Researcher: The binder covers a surface of bacterial molybdenum cofactor guanylyltransferase built mostly from loops, where aromatic and acidic side chains lie close together.

Target sequence: MKNISKRDVSVVILAGGQALRMGNKDKGLILFNQKPLIHYVVHAVSQSVGSIWVSANRNLDLYQKFGQVVSDELSGYQGPLAGISAVLSHIDTRYLLVVPCDGPYINTTLLERLADEMLTKQAKLCVASEKGCLHPTFALLETSIKTELDQYLRSGQRKLGHFFKENNAIEVDFSDSPELFVNFNTPEDLLKR

Starting binder: SMSVFEKLARLSDKELEEAIRSMNRSAGYHTVFYFAKNDLPRAKRVLKKAGRKELIKFLRKIQ

A model of the two together, with the target as the first chain:
């Protein structure tokens, strides 16, 4: 990672998705090999970043074990952009890495490649892609983007991928690393006929 | 109740090979990760026979 100190990078782990729908369990807290999924994400990034934030709307006390917690309640907005905006209001780092809570195979290549492209292109937004398919929960932001983000949210829009496209995000190819984008559903689904 | 990975671990190598060959992408990666951490020699043996190149590549990355 060229010319970016870990102390100049914060990470937000997005844990506030459809956890409440039909009483479903929080994905970040589902156990895989005796550890919650968010554990793998924290371990993957902890040596590469200066601060760890968790955007969640349930189980805030449990998520506090993994990082500093923000929720949607004070912003009046919902969704992943609300969580990102909340973290941007609290951090003083130049960069914010965005990752989901249910990506257990995240590794250091994610931040390294996103950062290299951001610096080379002098971009404010870099987003991972796989064979032309955008993965918007895998992104690196320069924190100065907060102005554009707040305008987008005030306009009533909430879609993370649309925000990145509207703001000319640089797509960074990870087609050689498809394991980064493998999500975790319930393990019991593995045995369905 | 027994986890899905505990159930997979109780399969014979031939049964596990067949299961891995037919698994969707997510199930394949999770199964490889589980066995790499809990029974690496078996992971290597079964994946070689299952022939899923993306999973073999992943196993090499996480060893």
């Amino acid at each position: 990672m060229k010319n970016i100190s870990k102390r100049d990078v914060s990470v937000v782990i997005l844990a506030g998705g459809q956890a409440l729908r039909m009483g479903n369990k929080d994905k970040g807290l589902i156990l895989f090999n005796q550890k919650p999924l968010i554990h793998y994400v924290v371990h993957a990034v902890s040596q590469s970043v200066g601060s760890i934030w968790v955007s969640a709307n349930r189980n805030l006390d449990l998520y506090q074990k993994f990082g500093q917690v923000v929720s949607d309640e004070l912003s009046g907005y919902q969704g992943p952009l609300a969580g990102i905006s909340a973290v941007l209001s609290h951090i003083d780092t130049r960069y914010l890495l965005v990752v989901p809570c249910d990506g257990p195979y995240i590794n250091t290549t994610l931040l390294e490649r996103l950062a290299d492209e951001m610096l080379t292109k002098q971009a404010k937004l870099c987003v991972a892609s796989e064979k032309g398919c955008l993965h918007p929960t895998f992104a690196l932001l320069e924190t100065s983007i907060k102005t554009e983000l707040d305008q987008y949210l005030r306009s009533g829009q909430r879609k993370l991928g649309h925000f990145f496209k509207e703001n000319n995000a640089i797509e960074v190819d990870f087609s050689d690393s498809p394991e980064l984008f493998v999500n975790f559903n319930t393990p019991e689904d593995l045995l369905k006929r | 109740s027994m986890s899905v990975f505990e159930k997979l671990a109780r399969l014979s190598d031939k049964e596990l090979e067949e299961a891995i060959r037919s698994m969707n992408r997510s199930a394949g990666y999770h199964t490889v990760f589980y066995f790499a951490k809990n029974d690496l020699p078996r992971a290597k043996r079964v994946l070689k026979k299952a022939g899923r190149k993306e999973l073999i590549k992943f196993l090499r990355k996480i060893q």

How do they fit together?

Modeller: The binder's helix 3 lies against the target's Phe32, Tyr105 and Phe184. Helix 1 covers the target's Leu190 and Leu191, and helix 5 reaches its Asp176 to Glu179 stretch. All structures and binding effects here are computed, with no binder made or tested.

Researcher: The starting binder is our template, the design each edit is compared with. What about K7R, where Lys7 in helix 1 has no lasting contact with the target?

Modeller: It is predicted to be harmless but no help, so the template stays. Arg7 only grazes the target's Leu191, and keeping a positive charge at the rim probably changes little.

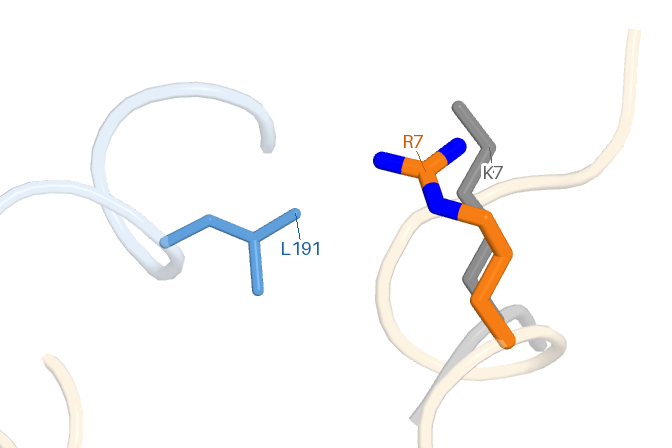
K7R beside the target's Leu191, with the old side chain gray, the new one orange and target residues blue. Here and below, any dashes link polar atoms that lie close in one sampled model; the text goes by what most predictions agree on, which may be fewer bonds.

Researcher: And K7L+F33L? Besides changing Lys7, it replaces Phe33 in helix 3, which rests against the target's Phe32, Tyr40 and Tyr105.

Modeller: Predicted binding is much weaker, and no reliable pose emerges. Leucine may fill that aromatic cluster less well than a flat ring, although the two edits can't be separated.

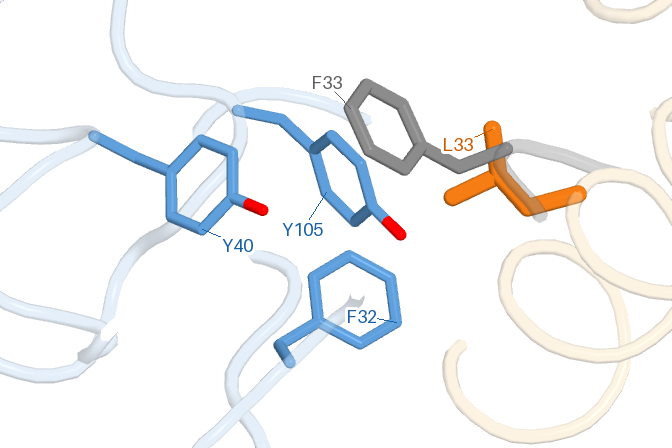
F33L with the target's Phe32, Tyr40 and Tyr105.

Researcher: In Y29L+K57H, Tyr29 in helix 3 lies against the target's Glu179 and Val182, and Lys57 in helix 5 hydrogen-bonds to the target's Asp176 backbone. What happens?

Modeller: The design scores far below the template, with its placement uncertain. Losing tyrosine's broad surface is a plausible cause, but His57 could contribute.

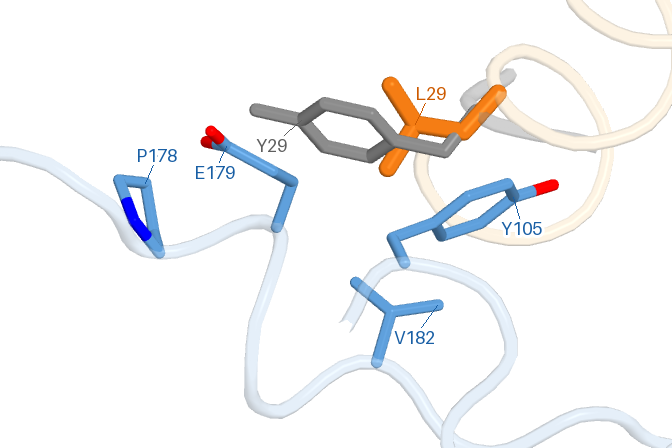
Y29L with the target's Tyr105, Pro178, Glu179 and Val182.

Researcher: What does H30P do? His30 in helix 3 touches the target's Phe32, Tyr105 and Phe184, and hydrogen-bonds to Tyr105 and the Asn183 backbone.

Modeller: It is predicted to be very harmful, leaving no dependable binding mode. Proline has no polar side chain or backbone NH, so it probably forfeits the hydrogen bonds and may distort the helix.

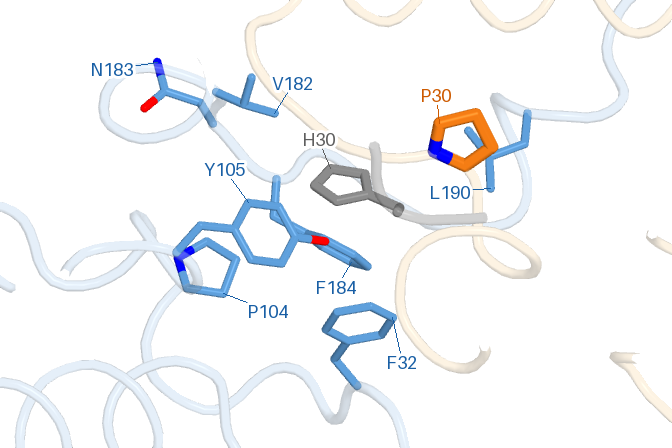
H30P overlaid on the template's pose, near the target's Phe32, Tyr105, Asn183 and Phe184.

Researcher: Asn38 in helix 3 hydrogen-bonds to the target's Asn33. How does N38E fare?

Modeller: Far below the template, and the binder has no settled position. Glutamate is longer, charged and unable to donate a side-chain hydrogen bond, any of which might spoil that pairing.

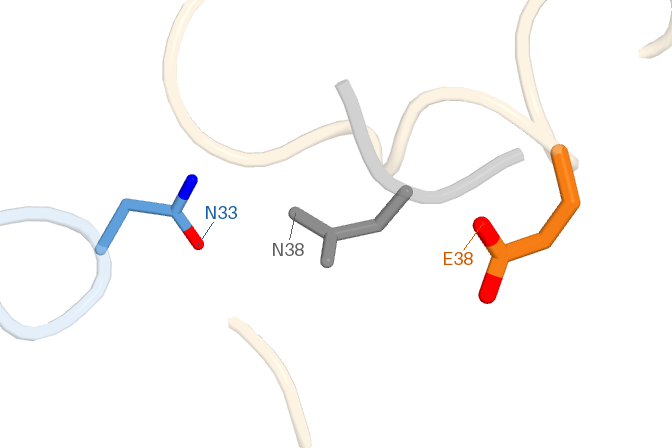
N38E overlaid on the template's pose, beside the target's Asn33.

Researcher: Consider F5V+K61W. Phe5 in helix 1 contacts the target's Phe32 and Leu190. Lys61 in helix 5 hydrogen-bonds to the target's Ser177 and lies along Glu179, forming a salt bridge.

Modeller: Predicted binding is far weaker, with no trustworthy pose. Valine offers less hydrophobic surface and tryptophan cannot make the salt bridge, so either could be responsible.

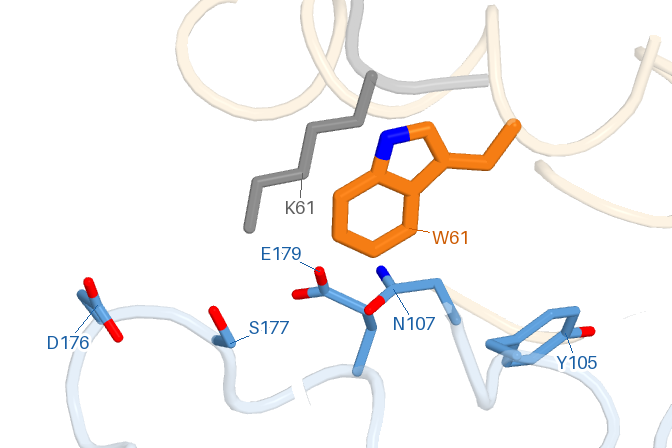
K61W overlaid on the template's pose, near the target's Asp176, Ser177 and Glu179.

Researcher: K7M+R25N changes the free Lys7 along with Arg25 in helix 3, which forms a salt bridge with the target's Glu130 and hydrogen-bonds to its Pro178 backbone. The result?

Modeller: It scores well below the template. Asn25 holds no lasting contact, Met7 just brushes the target's Leu191, and the binder's Tyr34 now meets the target's Asn33. Losing arginine's reach and charge is the likelier cause, though neither edit appears alone.

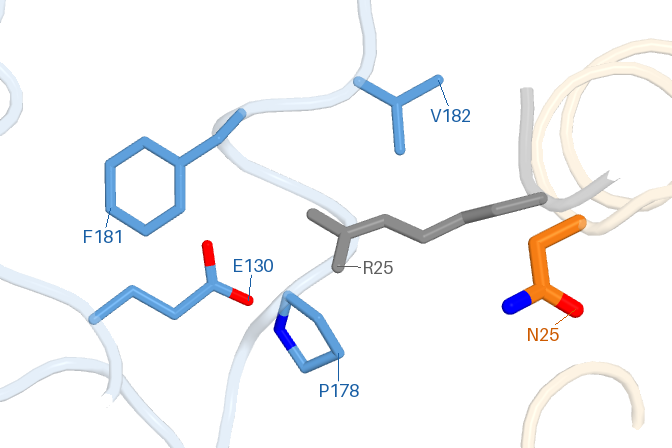
R25N with the target's Glu130, Pro178, Phe181 and Val182.

Researcher: What of S26T+K37L, both in helix 3? Ser26 only skims the target's Val182 and Asn183, and Lys37 skims its Asn33.

Modeller: The pair is predicted to be strongly harmful. Thr26 hydrogen-bonds to the target's Glu130, and Leu37 settles against its Phe32 and Phe184. However, the binder loses Arg25's salt bridge and His30's bond to the target's Asn183 backbone. The new contacts seem to come from a shifted pose that sacrifices existing ones.

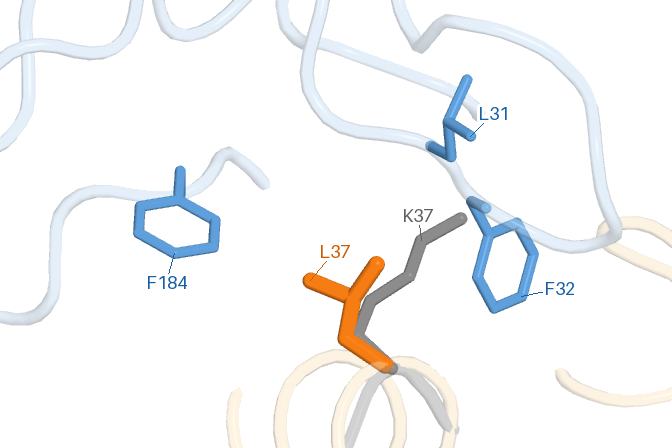
K37L with the old binder overlaid on the new pose, near the target's Leu31, Phe32 and Phe184.

Researcher: In L8Q+F58L, Leu8 in helix 1 touches the target's Leu191, and Phe58 in helix 5 leans on the target's Tyr105 and Glu179. How does that compare?

Modeller: Predicted binding is much weaker, and the pose is unresolved. One edit makes a hydrophobic contact polar and the other removes a ring, so both may cost packing.

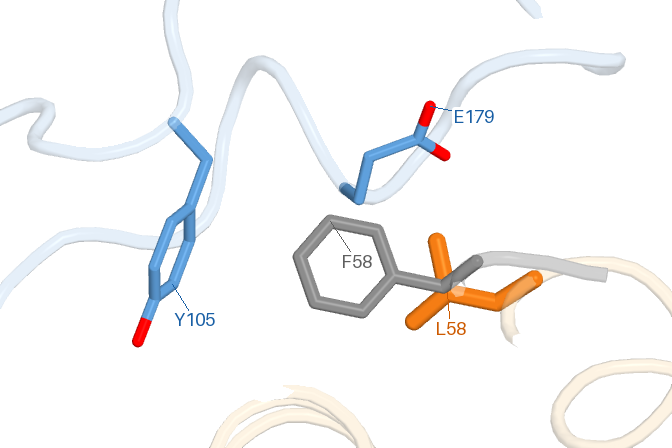
F58L with the target's Tyr105 and Glu179.

Researcher: And V32A+K57D? The binder's Val32 in helix 3 makes no regular target contact, while Lys57 has its hydrogen bond to the target's Asp176 backbone.

Modeller: This design scores above the template and replaces it. Neither Ala32 nor Asp57 keeps a contact with the target, so the contacts don't explain the gain, and neither edit can take sole credit. Lys57's hydrogen bond is evidently dispensable here.

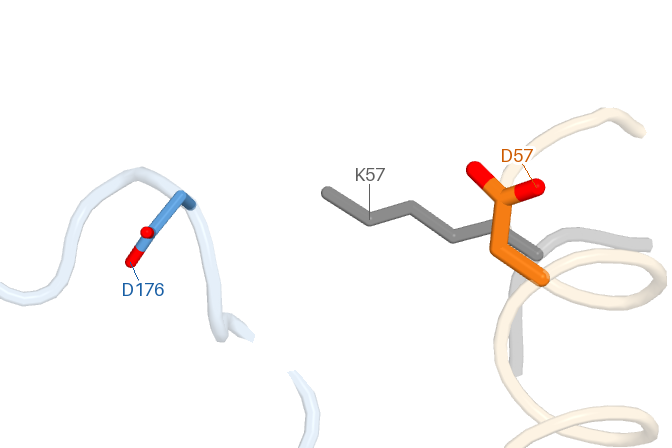
K57D near the target's Asp176.

Researcher: With those edits carried forward, what does A27S do? Ala27 in helix 3 sits against the target's Leu190.

Modeller: Predicted binding is essentially unchanged, and so is the template. Ser27 touches the same leucine, suggesting that either small side chain fits.

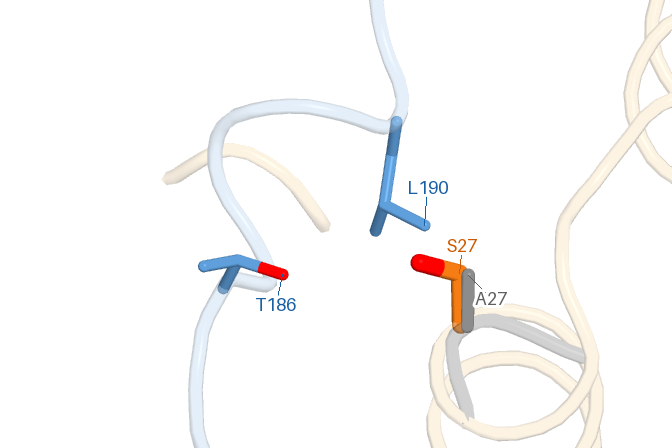
A27S with the target's Thr186 and Leu190.

Researcher: L8H+F33H puts histidine at Leu8, next to the target's Leu191, and at Phe33, among the target's Phe32, Tyr40 and Tyr105. What follows?

Modeller: The design scores far below the template. His8 leaves the target's Leu191 and only grazes Leu190, while His33 keeps the target's Phe32 and Tyr105 but loses Tyr40. A small, polar ring probably serves these hydrophobic spots poorly, though each edit's share is unknown.

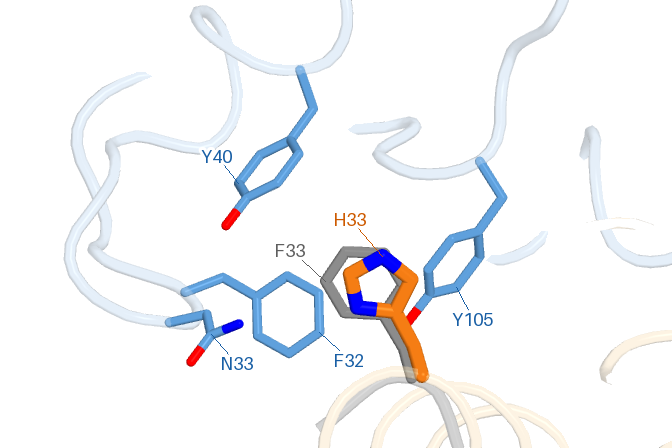
F33H with the target's Phe32, Asn33, Tyr40 and Tyr105.

Researcher: What about H30D? In this template His30 contacts the target's Phe32, Tyr105, Phe184 and Leu190, and hydrogen-bonds to Tyr105 and the Asn183 backbone.

Modeller: Predicted binding is stronger, and this becomes the template. Asp30 hydrogen-bonds to the target's Tyr105 and Thr186 and to the backbone of Asn185 and Thr186, while nestling against Phe184 and Thr186. Its own backbone also bonds to that tyrosine. A short carboxylate probably suits the loop's backbone NH groups.

Nearby contacts rearrange too. The binder's Val4 trades the target's Pro187 and Leu191 for Glu188, Phe5 gains the target's Phe184 and Thr186, and Ala27 leaves the target's Leu190.

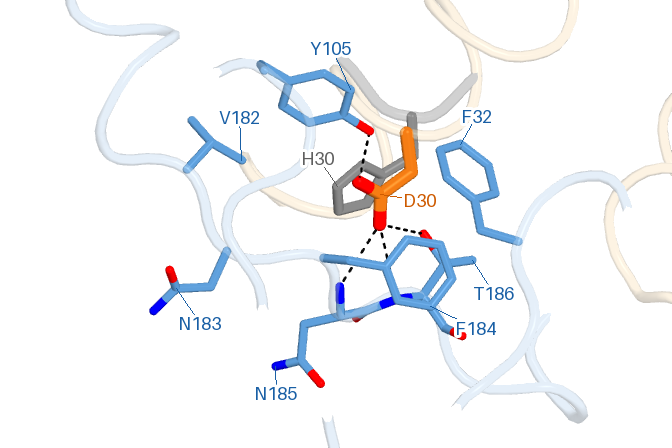
H30D with the target's Phe32, Tyr105 and the loop from Val182 to Thr186.

Researcher: Now K61M. Lys61 here hydrogen-bonds to the target's Asp176 backbone, and still lies along Glu179 with its salt bridge.

Modeller: That edit is predicted to be very harmful, with no reliable pose. Methionine is similarly long and flexible, so the loss points to lysine's charged, hydrogen-bonding tip.

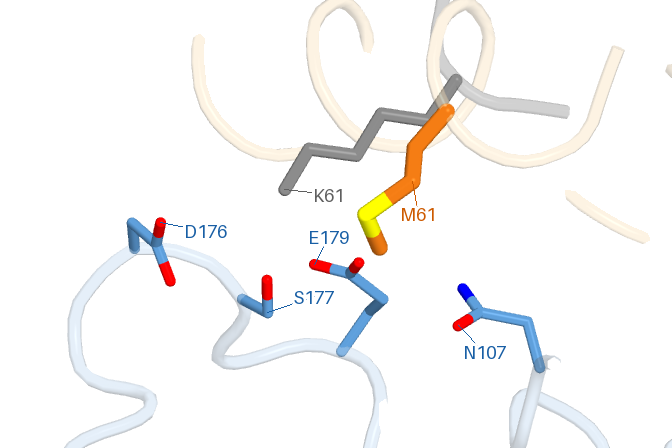
K61M overlaid on the template's pose, near the target's Asp176, Ser177 and Glu179.

Researcher: How does N38D fare, given Asn38's hydrogen bond to the target's Asn33?

Modeller: It scores far below the template, and the binder's placement is uncertain. Aspartate matches asparagine in size, so length alone is unlikely to explain the glutamate result. Both acids add negative charge and remove the amide donor, and either change may matter.

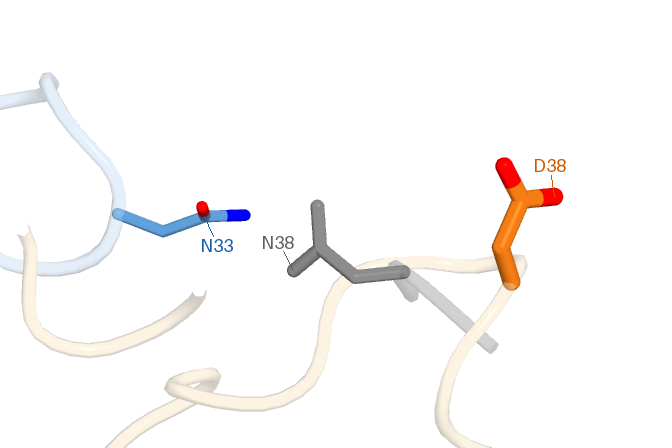
N38D overlaid on the template's pose, beside the target's Asn33.

Researcher: D30W+Y34L replaces Asp30, bonded to the target's Tyr105, Asn185 and Thr186, and Tyr34 in helix 3, which rests on the target's Asn33. What is the effect?

Modeller: Predicted binding is far weaker, with no convincing pose. Tryptophan is probably too bulky and cannot reproduce aspartate's hydrogen bonds, but Leu34 may add to the loss.

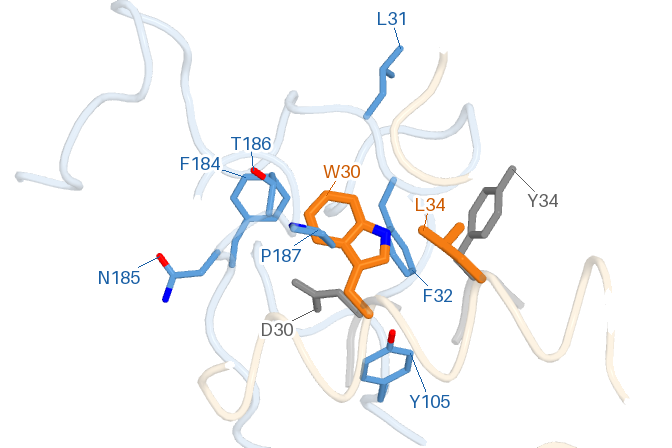
D30W+Y34L near the target's Phe32, Tyr105 and Phe184 to Pro187.

Researcher: And S26I+N38T? Ser26 now hydrogen-bonds to the target's Asn183 backbone and touches Asn185, while Asn38 bonds to the target's Asn33.

Modeller: Together they are predicted to be strongly harmful, leaving the pose undefined. Isoleucine lacks serine's hydroxyl, and threonine may not reach as asparagine does. Either could account for it.

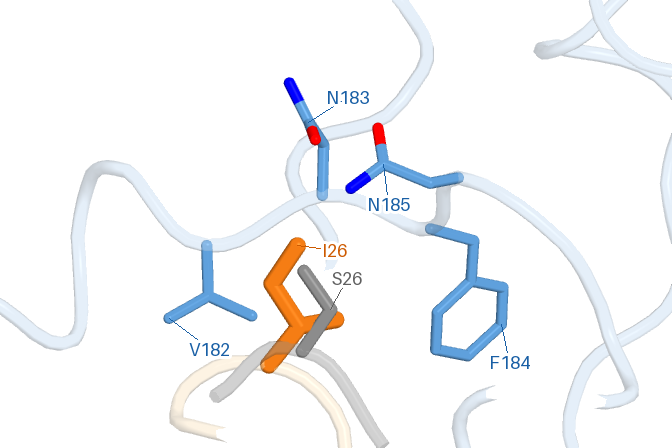
S26I with the target's Val182, Asn183, Phe184 and Asn185.

Researcher: D39N+K61R changes Asp39, a loop residue with no regular target contact, and Lys61, which engages the target's Asp176 backbone and Glu179. How does it score?

Modeller: Far below the template, without a dependable pose. Arginine keeps the charge, so lysine's shape may matter too. Alternatively, Asp39 may support the binder's own fold.

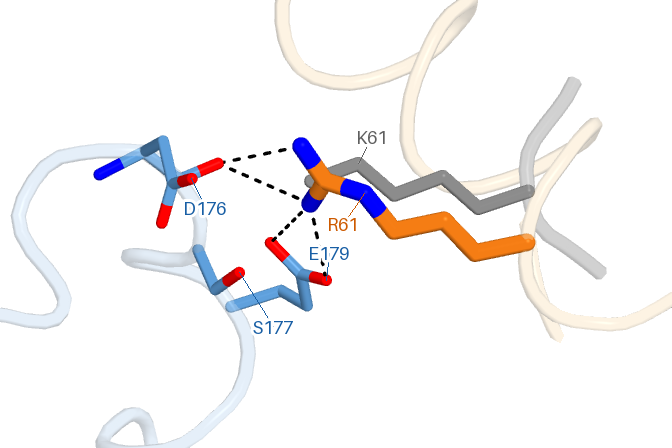
K61R with the target's Asp176, Ser177 and Glu179.

Researcher: Which design is best overall?

Modeller: The one carrying H30D+V32A+K57D. It scores far above the starting binder, and its interface is predicted with confidence.

Final binder: SMSVFEKLARLSDKELEEAIRSMNRSAGYDTAFYFAKNDLPRAKRVLKKAGRKELIDFLRKIQ

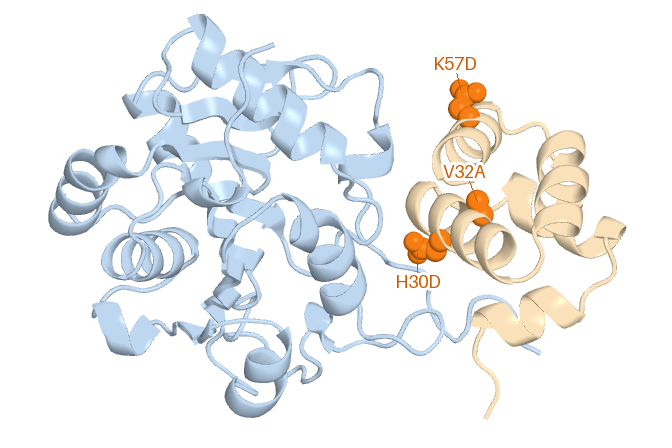
The final complex, with the target pale blue, the binder pale orange and side chains that differ from the start as orange spheres.

Researcher: What does this target want from a binder?

Modeller: The predictions favor aspartate at binder position 30, hydrogen-bonded to the target's Tyr105, Asn185 and Thr186. They also favor asparagine at 38, facing the target's Asn33, and lysine at 61, paired with the target's Glu179. Single edits support each choice.

The evidence from paired edits is less direct. It favors keeping Arg25 for the target's Glu130, Ser26 for its Asn183 backbone, and Phe33 for its cluster of Phe32, Tyr40 and Tyr105. The binder's Phe5, Leu8, Tyr29 and Phe58 supply the surrounding packing and appear best left hydrophobic or aromatic at their present size. Ala32 and Asp57 are favored together, without contacting the target. Position 7 accepts lysine or arginine, and 27 accepts alanine or serine.

The predictions argue against proline and probably bulky rings at 30, acids at 38, an uncharged residue at 61, and new contacts gained at the expense of the existing salt bridges and hydrogen bonds.